# Mutational analysis of a nanobody interface with Rhodobacter glutaredoxin

The target is a glutaredoxin from Rhodobacter. The site spans a helical face and the neighbouring strands and loops, combining nonpolar surface with several charged side chains.

Target sequence: MRVELYRTRNCTEGQQVALWLWRAGVPHGDRDLSDPAVSADLRKRTRIGISPVVLVDGRAVWGTAREQIRRLRGLGIG

Starting nanobody sequence: QVQLVESGGGLVQAGGSLRLSCAASGSGSSYLNLGWYRQAPGKQRDFLAVIHPDRPPLYADSVKGRFTISRDNAKNTAYLQMNSLKVEDTAVYYCAARDEREGPYLYWGQGTQVTVSS

The predicted pose of the binder on its target:
Amino acid sequence: MRVELYRTRNCTEGQQVALWLWRAGVPHGDRDLSDPAVSADLRKRTRIGISPVVLVDGRAVWGTAREQIRRLRGLGIG
Amino acid sequence: QVQLVESGGGLVQAGGSLRLSCAASGSGSSYLNLGWYRQAPGKQRDFLAVIHPDRPPLYADSVKGRFTISRDNAKNTAYLQMNSLKVEDTAVYYCAARDEREGPYLYWGQGTQVTVSS
Repeated sequence: MRVELYRTRNCTEGQQVALWLWRAGVPHGDRDLSDPAVSADLRKRTRIGISPVVLVDGRAVWGTAREQIRRLRGLGIG
Repeated sequence: QVQLVESGGGLVQAGGSLRLSCAASGSGSSYLNLGWYRQAPGKQRDFLAVIHPDRPPLYADSVKGRFTISRDNAKNTAYLQMNSLKVEDTAVYYCAARDEREGPYLYWGQGTQVTVSS
């Protein structure tokens, strides 16, 4: 599965998801939503403009870091 | 292909310091997220820290305040400054890399031994 994290630079929830992905050894992208081009691309693909968001094979997972981690584990990630 | 070479390991007394280096080379190495893990005898591999090219580093709680990760983008090299070393920091330290633009691969170095004596 292809995992891509989108987060703003100083988002506490986003940092928690990133740390969990690294600790779990999950290969992932980590794109910076503070870049307007990245933000625009995410909105075009998903209609989501919040941080953090994880895409799993293009499908969006959002919510609190705890909720996103739970859903990622439910997909067999981590 | 990305190649990672760790250096700077060795024997050090408790309370001492070491600086580890991870030199990355090969195609695409300028866009790497560079990180450090360690594995002690009989334990699972632990994540320590990662530095992205243009964002603040992330640290595991176990090393926050004692270890500092940094990078030299011109040399594609990450550094792990380890201070106030404890016997429980004894492990093989591994560099890991991921190209931020590319797919799911993590690249691993061969590891460097760090031994902390009391």

Numbering is sequential along each chain and follows no antibody convention. All structures are computed models, and effects on binding are predicted from them, not measured.

In the starting complex, binder N33, F47, V50 and R98 surround target W22, whose backbone hydrogen-bonds to binder Y37. In CDR2, H52 and R55 engage target D30, while L58 lies against the target helix. Each trial modifies the reference, the best design so far, and is compared with it.

## 1. P104->D

Relative to the reference, P104->D is predicted to make the nanobody a roughly equivalent binder. The CDR3 proline rests on target P27, whereas aspartate only grazes target M1, R2 and P27, forming no salt bridge with the arginine. The starting design remains the reference.

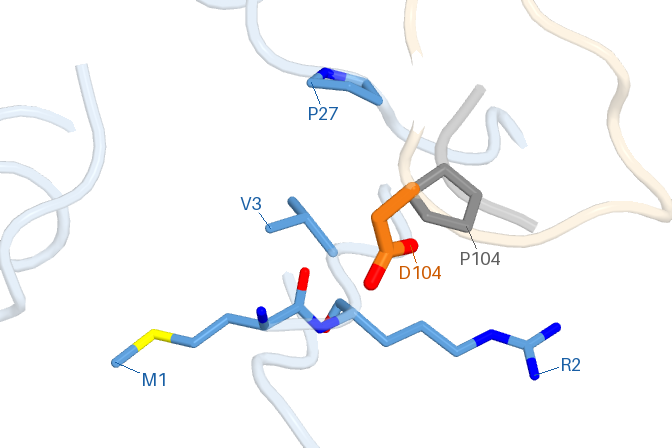
P104->D beside target M1, R2, V3 and P27, with the old side chain gray, the new one orange and target residues blue. These views use one predicted model apiece and draw its polar contacts as dashes; some don't hold up in repeat predictions, and the text doesn't count them.

## 2. V50->Y + R98->Y + Y105->F

The mutant V50->Y + R98->Y + Y105->F is classified computationally as affinity-reducing. Binder V50 and R98 originally lie against target W22, while binder Y105 has no persistent contact. The variant cannot be placed reliably, perhaps because the added rings crowd the tryptophan, and it is discarded.

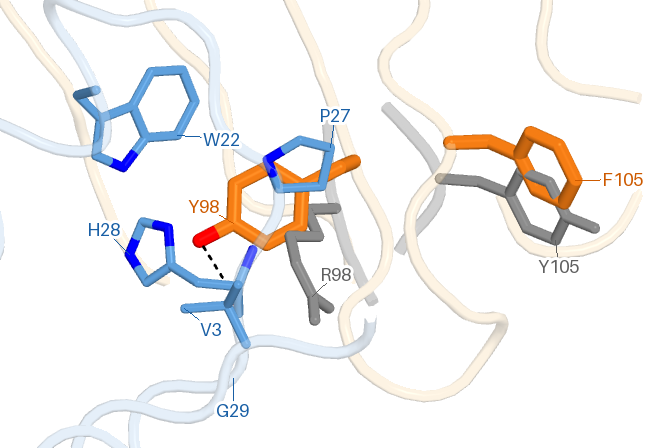
R98->Y + Y105->F near target W22, P27 and H28.

## 3. L34->V

Against the reference, the L34->V variant wins on predicted affinity by a wide margin. Neither side chain at this CDR1 position makes sustained contact with the target. However, binder Y37 and H52 now pack against target W22, and H52 also hydrogen-bonds to it. The smaller valine may act indirectly, letting its neighbours settle around the indole ring. This variant becomes the reference.

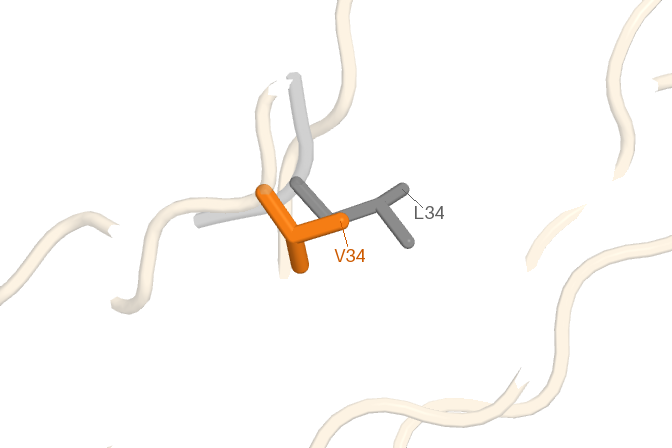
L34->V, with no target residue close enough to be drawn.

## 4. H52->F + D54->Y + R98->I

For H52->F + D54->Y + R98->I, the prediction is better binding. In CDR2, F52 gives up histidine's hydrogen bonds to target W22 and D30, and Y54 leans on target R9 where D54 made a backbone hydrogen bond. In CDR3, I98 retains packing against target W22 and H28 but loses a bond to the H28 backbone. Binder P104 and L106 gain contact with target R2 and P27, respectively. Nonpolar packing plausibly outweighs the lost hydrogen bonds, although no mutation is isolated. All three are carried forward.

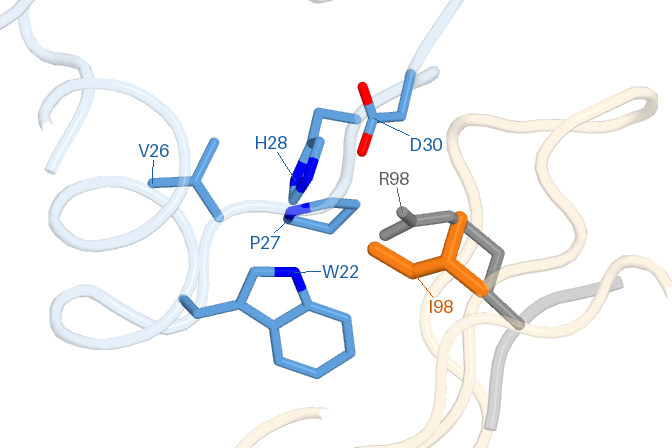
R98->I among target W22, P27, H28 and D30.

## 5. A97->L

Swapped into the reference, A97->L severely impairs predicted binding. The alanine, at the base of CDR3, just reaches target W22, and the leucine variant has no dependable docked arrangement. There is probably too little room for the larger side chain, so alanine stays.

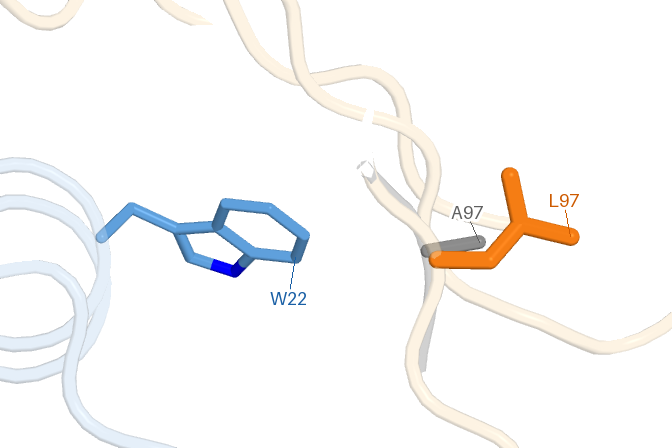
A97->L near target W22, with the variant laid onto the earlier design's pose.

## 6. R55->Q

Introducing R55->Q is expected to raise binding to the target. The CDR2 arginine forms a salt bridge with target D30 but also sits close to the positive target R7. Glutamine packs against target R7 and R9 without that repulsion, which may more than repay the lost bridge. Binder E100 also gains a salt bridge with target R31, and binder L58 meets target A18. Q55 enters the reference.

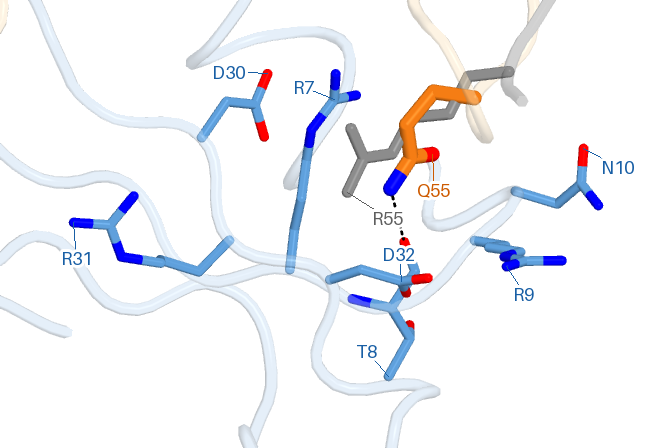
R55->Q with target R7, R9, D30 and R31.

## 7. Y31->D + Y105->R

Relative to the reference, Y31->D + Y105->R gives about the same predicted binding. Binder position 31 in CDR1 has no lasting target contact with either residue, and position 105 in CDR3 only brushes target P27 throughout. These peripheral positions appear to tolerate charge. The reference is unchanged.

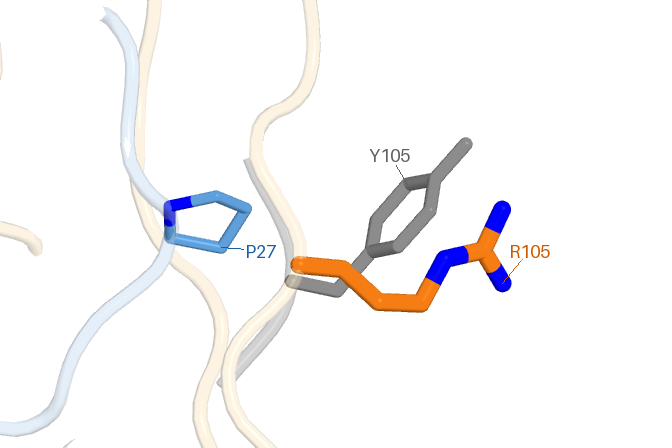
Y105->R beside target P27.

## 8. N33->D + V34->I + Y59->V

The mutant N33->D + V34->I + Y59->V is predicted to be strongly affinity-reducing. Binder D33 keeps asparagine's contact with target W22 but brings a negative charge near target D30. Binder positions 34 and 59 lose their faint contacts, and E100 loses its bonds to the target D30 backbone and R31. Repulsion between carboxylates is a plausible cause, though the other mutations may contribute. None is kept.

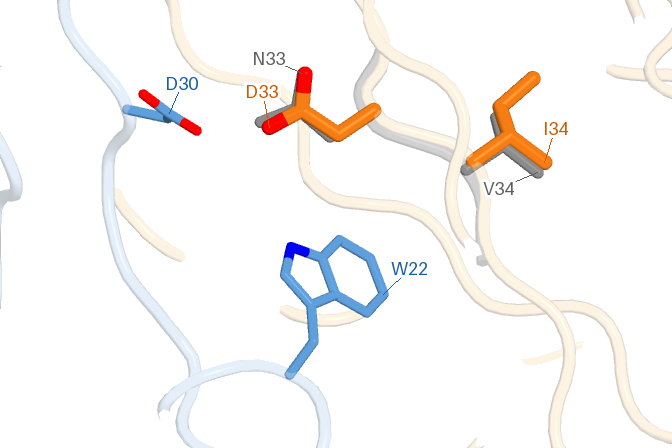
N33->D + V34->I with target W22 and D30.

## 9. G103->P + Y105->R

Against the reference, G103->P + Y105->R wins on computed affinity. Binder G103 makes a backbone hydrogen bond to target R2, which proline merely skims, and position 105 remains marginal at target P27. These contacts do not explain the gain. Proline may stiffen CDR3 in a useful conformation, but neither mutation is tested alone. Both pass into the reference.

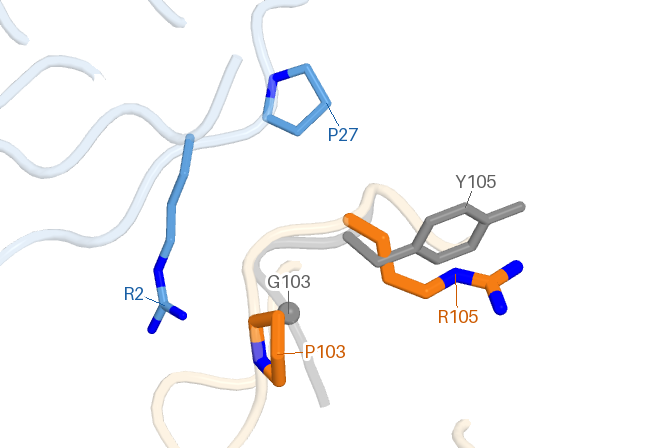
G103->P + Y105->R near target R2 and P27.

## 10. P56->I

For P56->I, the prediction is worse binding. Both residues at this CDR2 position touch target N10 and Q15 only lightly. The losses occur elsewhere, between binder L58 and target A18 and between binder P104 and target R2, suggesting that the proline ring helps maintain loop shape and seating. P56 is retained.

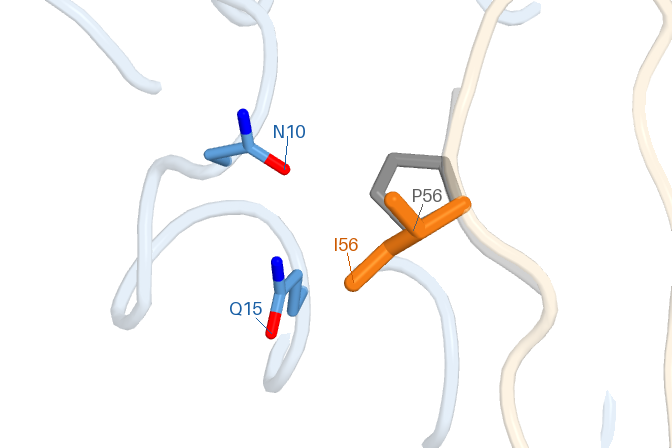
P56->I beside target N10 and Q15.

## 11. L58->Q + E100->Q + P103->G

Swapped into the reference, L58->Q + E100->Q + P103->G greatly weakens modelled binding. Binder Q58 keeps target L19 but loses leucine's contacts with Q15 and A18. Neutral Q100 forfeits the salt bridge to target R31 and the hydrogen bond to the D30 backbone, while binder position 103 stays peripheral. New hydrogen bonds from binder N33 and Q55 apparently cannot offset a looser hold on both helix and strand. The reference stands.

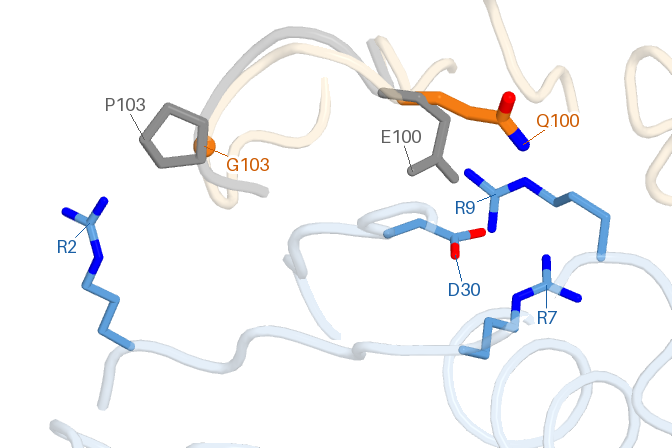
E100->Q + P103->G near target R2, R7, R9 and D30, with the old binder laid onto the new pose.

## 12. F52->D

Introducing F52->D is expected to lower binding sharply. The CDR2 phenylalanine lies at the fringe of target R7, W22 and D30, yet with aspartate no reliable complex emerges. A carboxylate probably fits poorly beside both an indole and another acid. F52 remains.

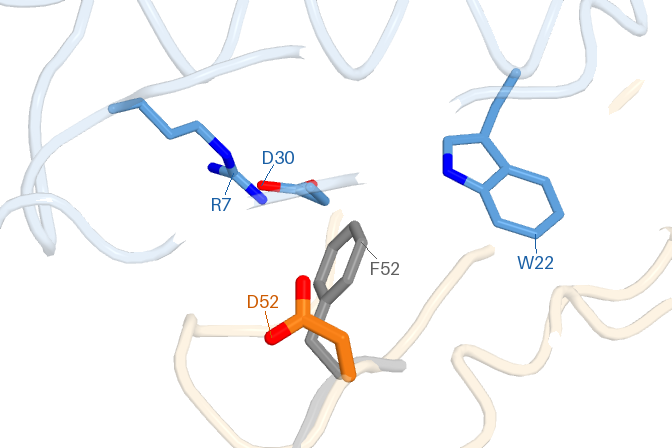
F52->D near target R7, W22 and D30, with the variant laid onto the earlier design's pose.

## 13. G35->E

Relative to the reference, G35->E is predicted to make the nanobody a far poorer binder. The CDR1 glycine sits just within reach of target W22, and the glutamate variant's placement is uncertain. Glycine likely leaves space for the indole that a long, charged side chain would occupy. The mutation is dropped.

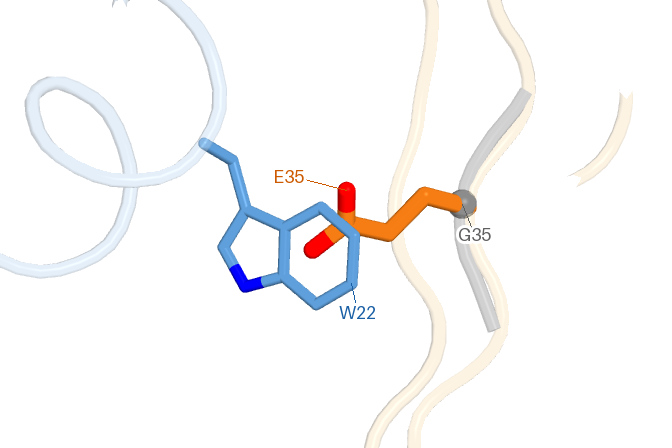
G35->E near target W22, with the variant laid onto the earlier design's pose.

## 14. A96->V + P103->Q

The mutant A96->V + P103->Q is classified computationally as affinity-reducing. These CDR3 positions keep their slight contacts with target W22 and R2, respectively, but binder L106 no longer packs against W22. Added bulk at the loop base or loss of proline's rigidity could be responsible. Neither mutation is adopted.

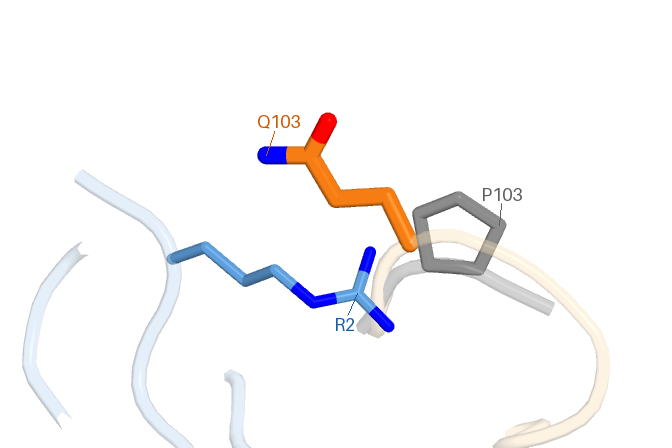
P103->Q beside target R2.

## 15. G35->S + I98->L

Against the reference, G35->S + I98->L loses heavily on predicted affinity. Binder S35 presses on target W22, which glycine scarcely reaches, and L98 contacts target W22, P27 and H28 as isoleucine does. At target R2, binder E102 gains a salt bridge while P104 loses its packing. Even serine may crowd the tryptophan, consistent with trial 13, though leucine's different branching could also matter. The reference is kept.

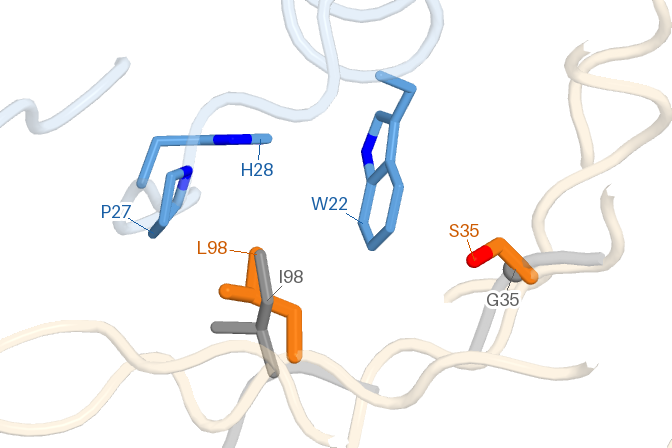
G35->S + I98->L with target W22, P27 and H28.

## 16. V34->A + Q55->L + I98->Y

For V34->A + Q55->L + I98->Y, the prediction is much worse binding. Binder position 34 stays marginal, L55 exchanges target R7 for the acidic D30 and D32, and Y98 adds hydrogen bonds to the target backbone at H28 and G29. Meanwhile, binder E100 loses its hold on target D30, and binder L58 leaves target A18. Tyrosine may displace E100, and leucine seems ill suited to acidic neighbours, but the effects cannot be separated. The variant is set aside.

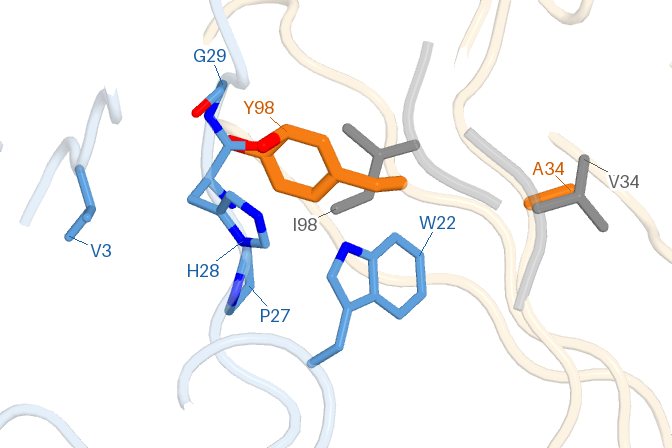
V34->A + I98->Y near target W22, P27, H28 and G29.

## 17. L58->N + I98->E + L106->F

Swapped into the reference, L58->N + I98->E + L106->F impairs predicted binding. Binder N58 trades packing against target Q15 and A18 for a hydrogen bond to R23. Binder E98 hydrogen-bonds to target W22 and H28 but loses P27 and approaches the like-charged D30, while binder F106 exchanges target G25 for H28. The nanobody shifts, and its Q55 leaves target R7 and R9. The polar contacts seem poor substitutes for aliphatic packing, and the reference holds.

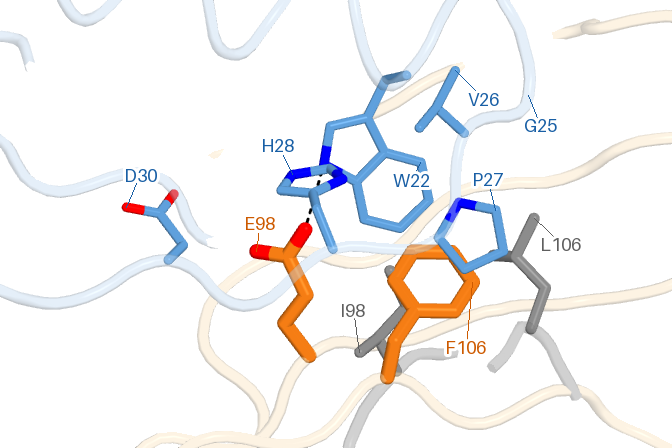
I98->E + L106->F with target W22, G25, P27, H28 and D30.

## The final design

The best design carries L34->V + H52->F + D54->Y + R55->Q + R98->I + G103->P + Y105->R. It is predicted to bind far better than the starting nanobody, and its interface is modelled with confidence.

Final sequence: QVQLVESGGGLVQAGGSLRLSCAASGSGSSYLNVGWYRQAPGKQRDFLAVIFPYQPPLYADSVKGRFTISRDNAKNTAYLQMNSLKVEDTAVYYCAAIDEREPPRLYWGQGTQVTVSS

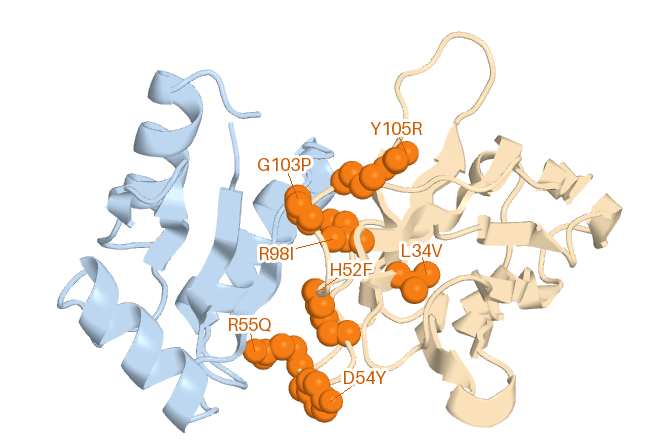
The whole final complex, with the target pale blue, the binder pale orange and side chains that differ from the start as orange spheres.

## What the target asks of a binder

The predictions favor a largely nonpolar cradle for target W22, formed by binder N33, Y37, F47, V50, I98 and L106. Aromatic F47 and aliphatic L58 cover the adjoining helix, while I98, P104 and L106 cover target P27. Valine is preferred to leucine at binder position 34, and the favored loops have prolines at 56 and 103, probably for their shape.

Along the charged edge, the predictions favor an acid at binder position 100, facing target R31 and the D30 backbone, and neutral glutamine at 55, beside target R7 and R9. Aromatic residues at binder positions 52 and 54 are supported as part of a group with I98.

The modelled results argue against enlarging binder G35 or A97, which appear to need small residues near target W22. They also disfavor acids close to target D30, most clearly at binder position 52 and, in combined mutants, at 33 and 98. Extra hydrogen bonds are not expected to help when they come at the cost of the helix packing or the E100 contacts.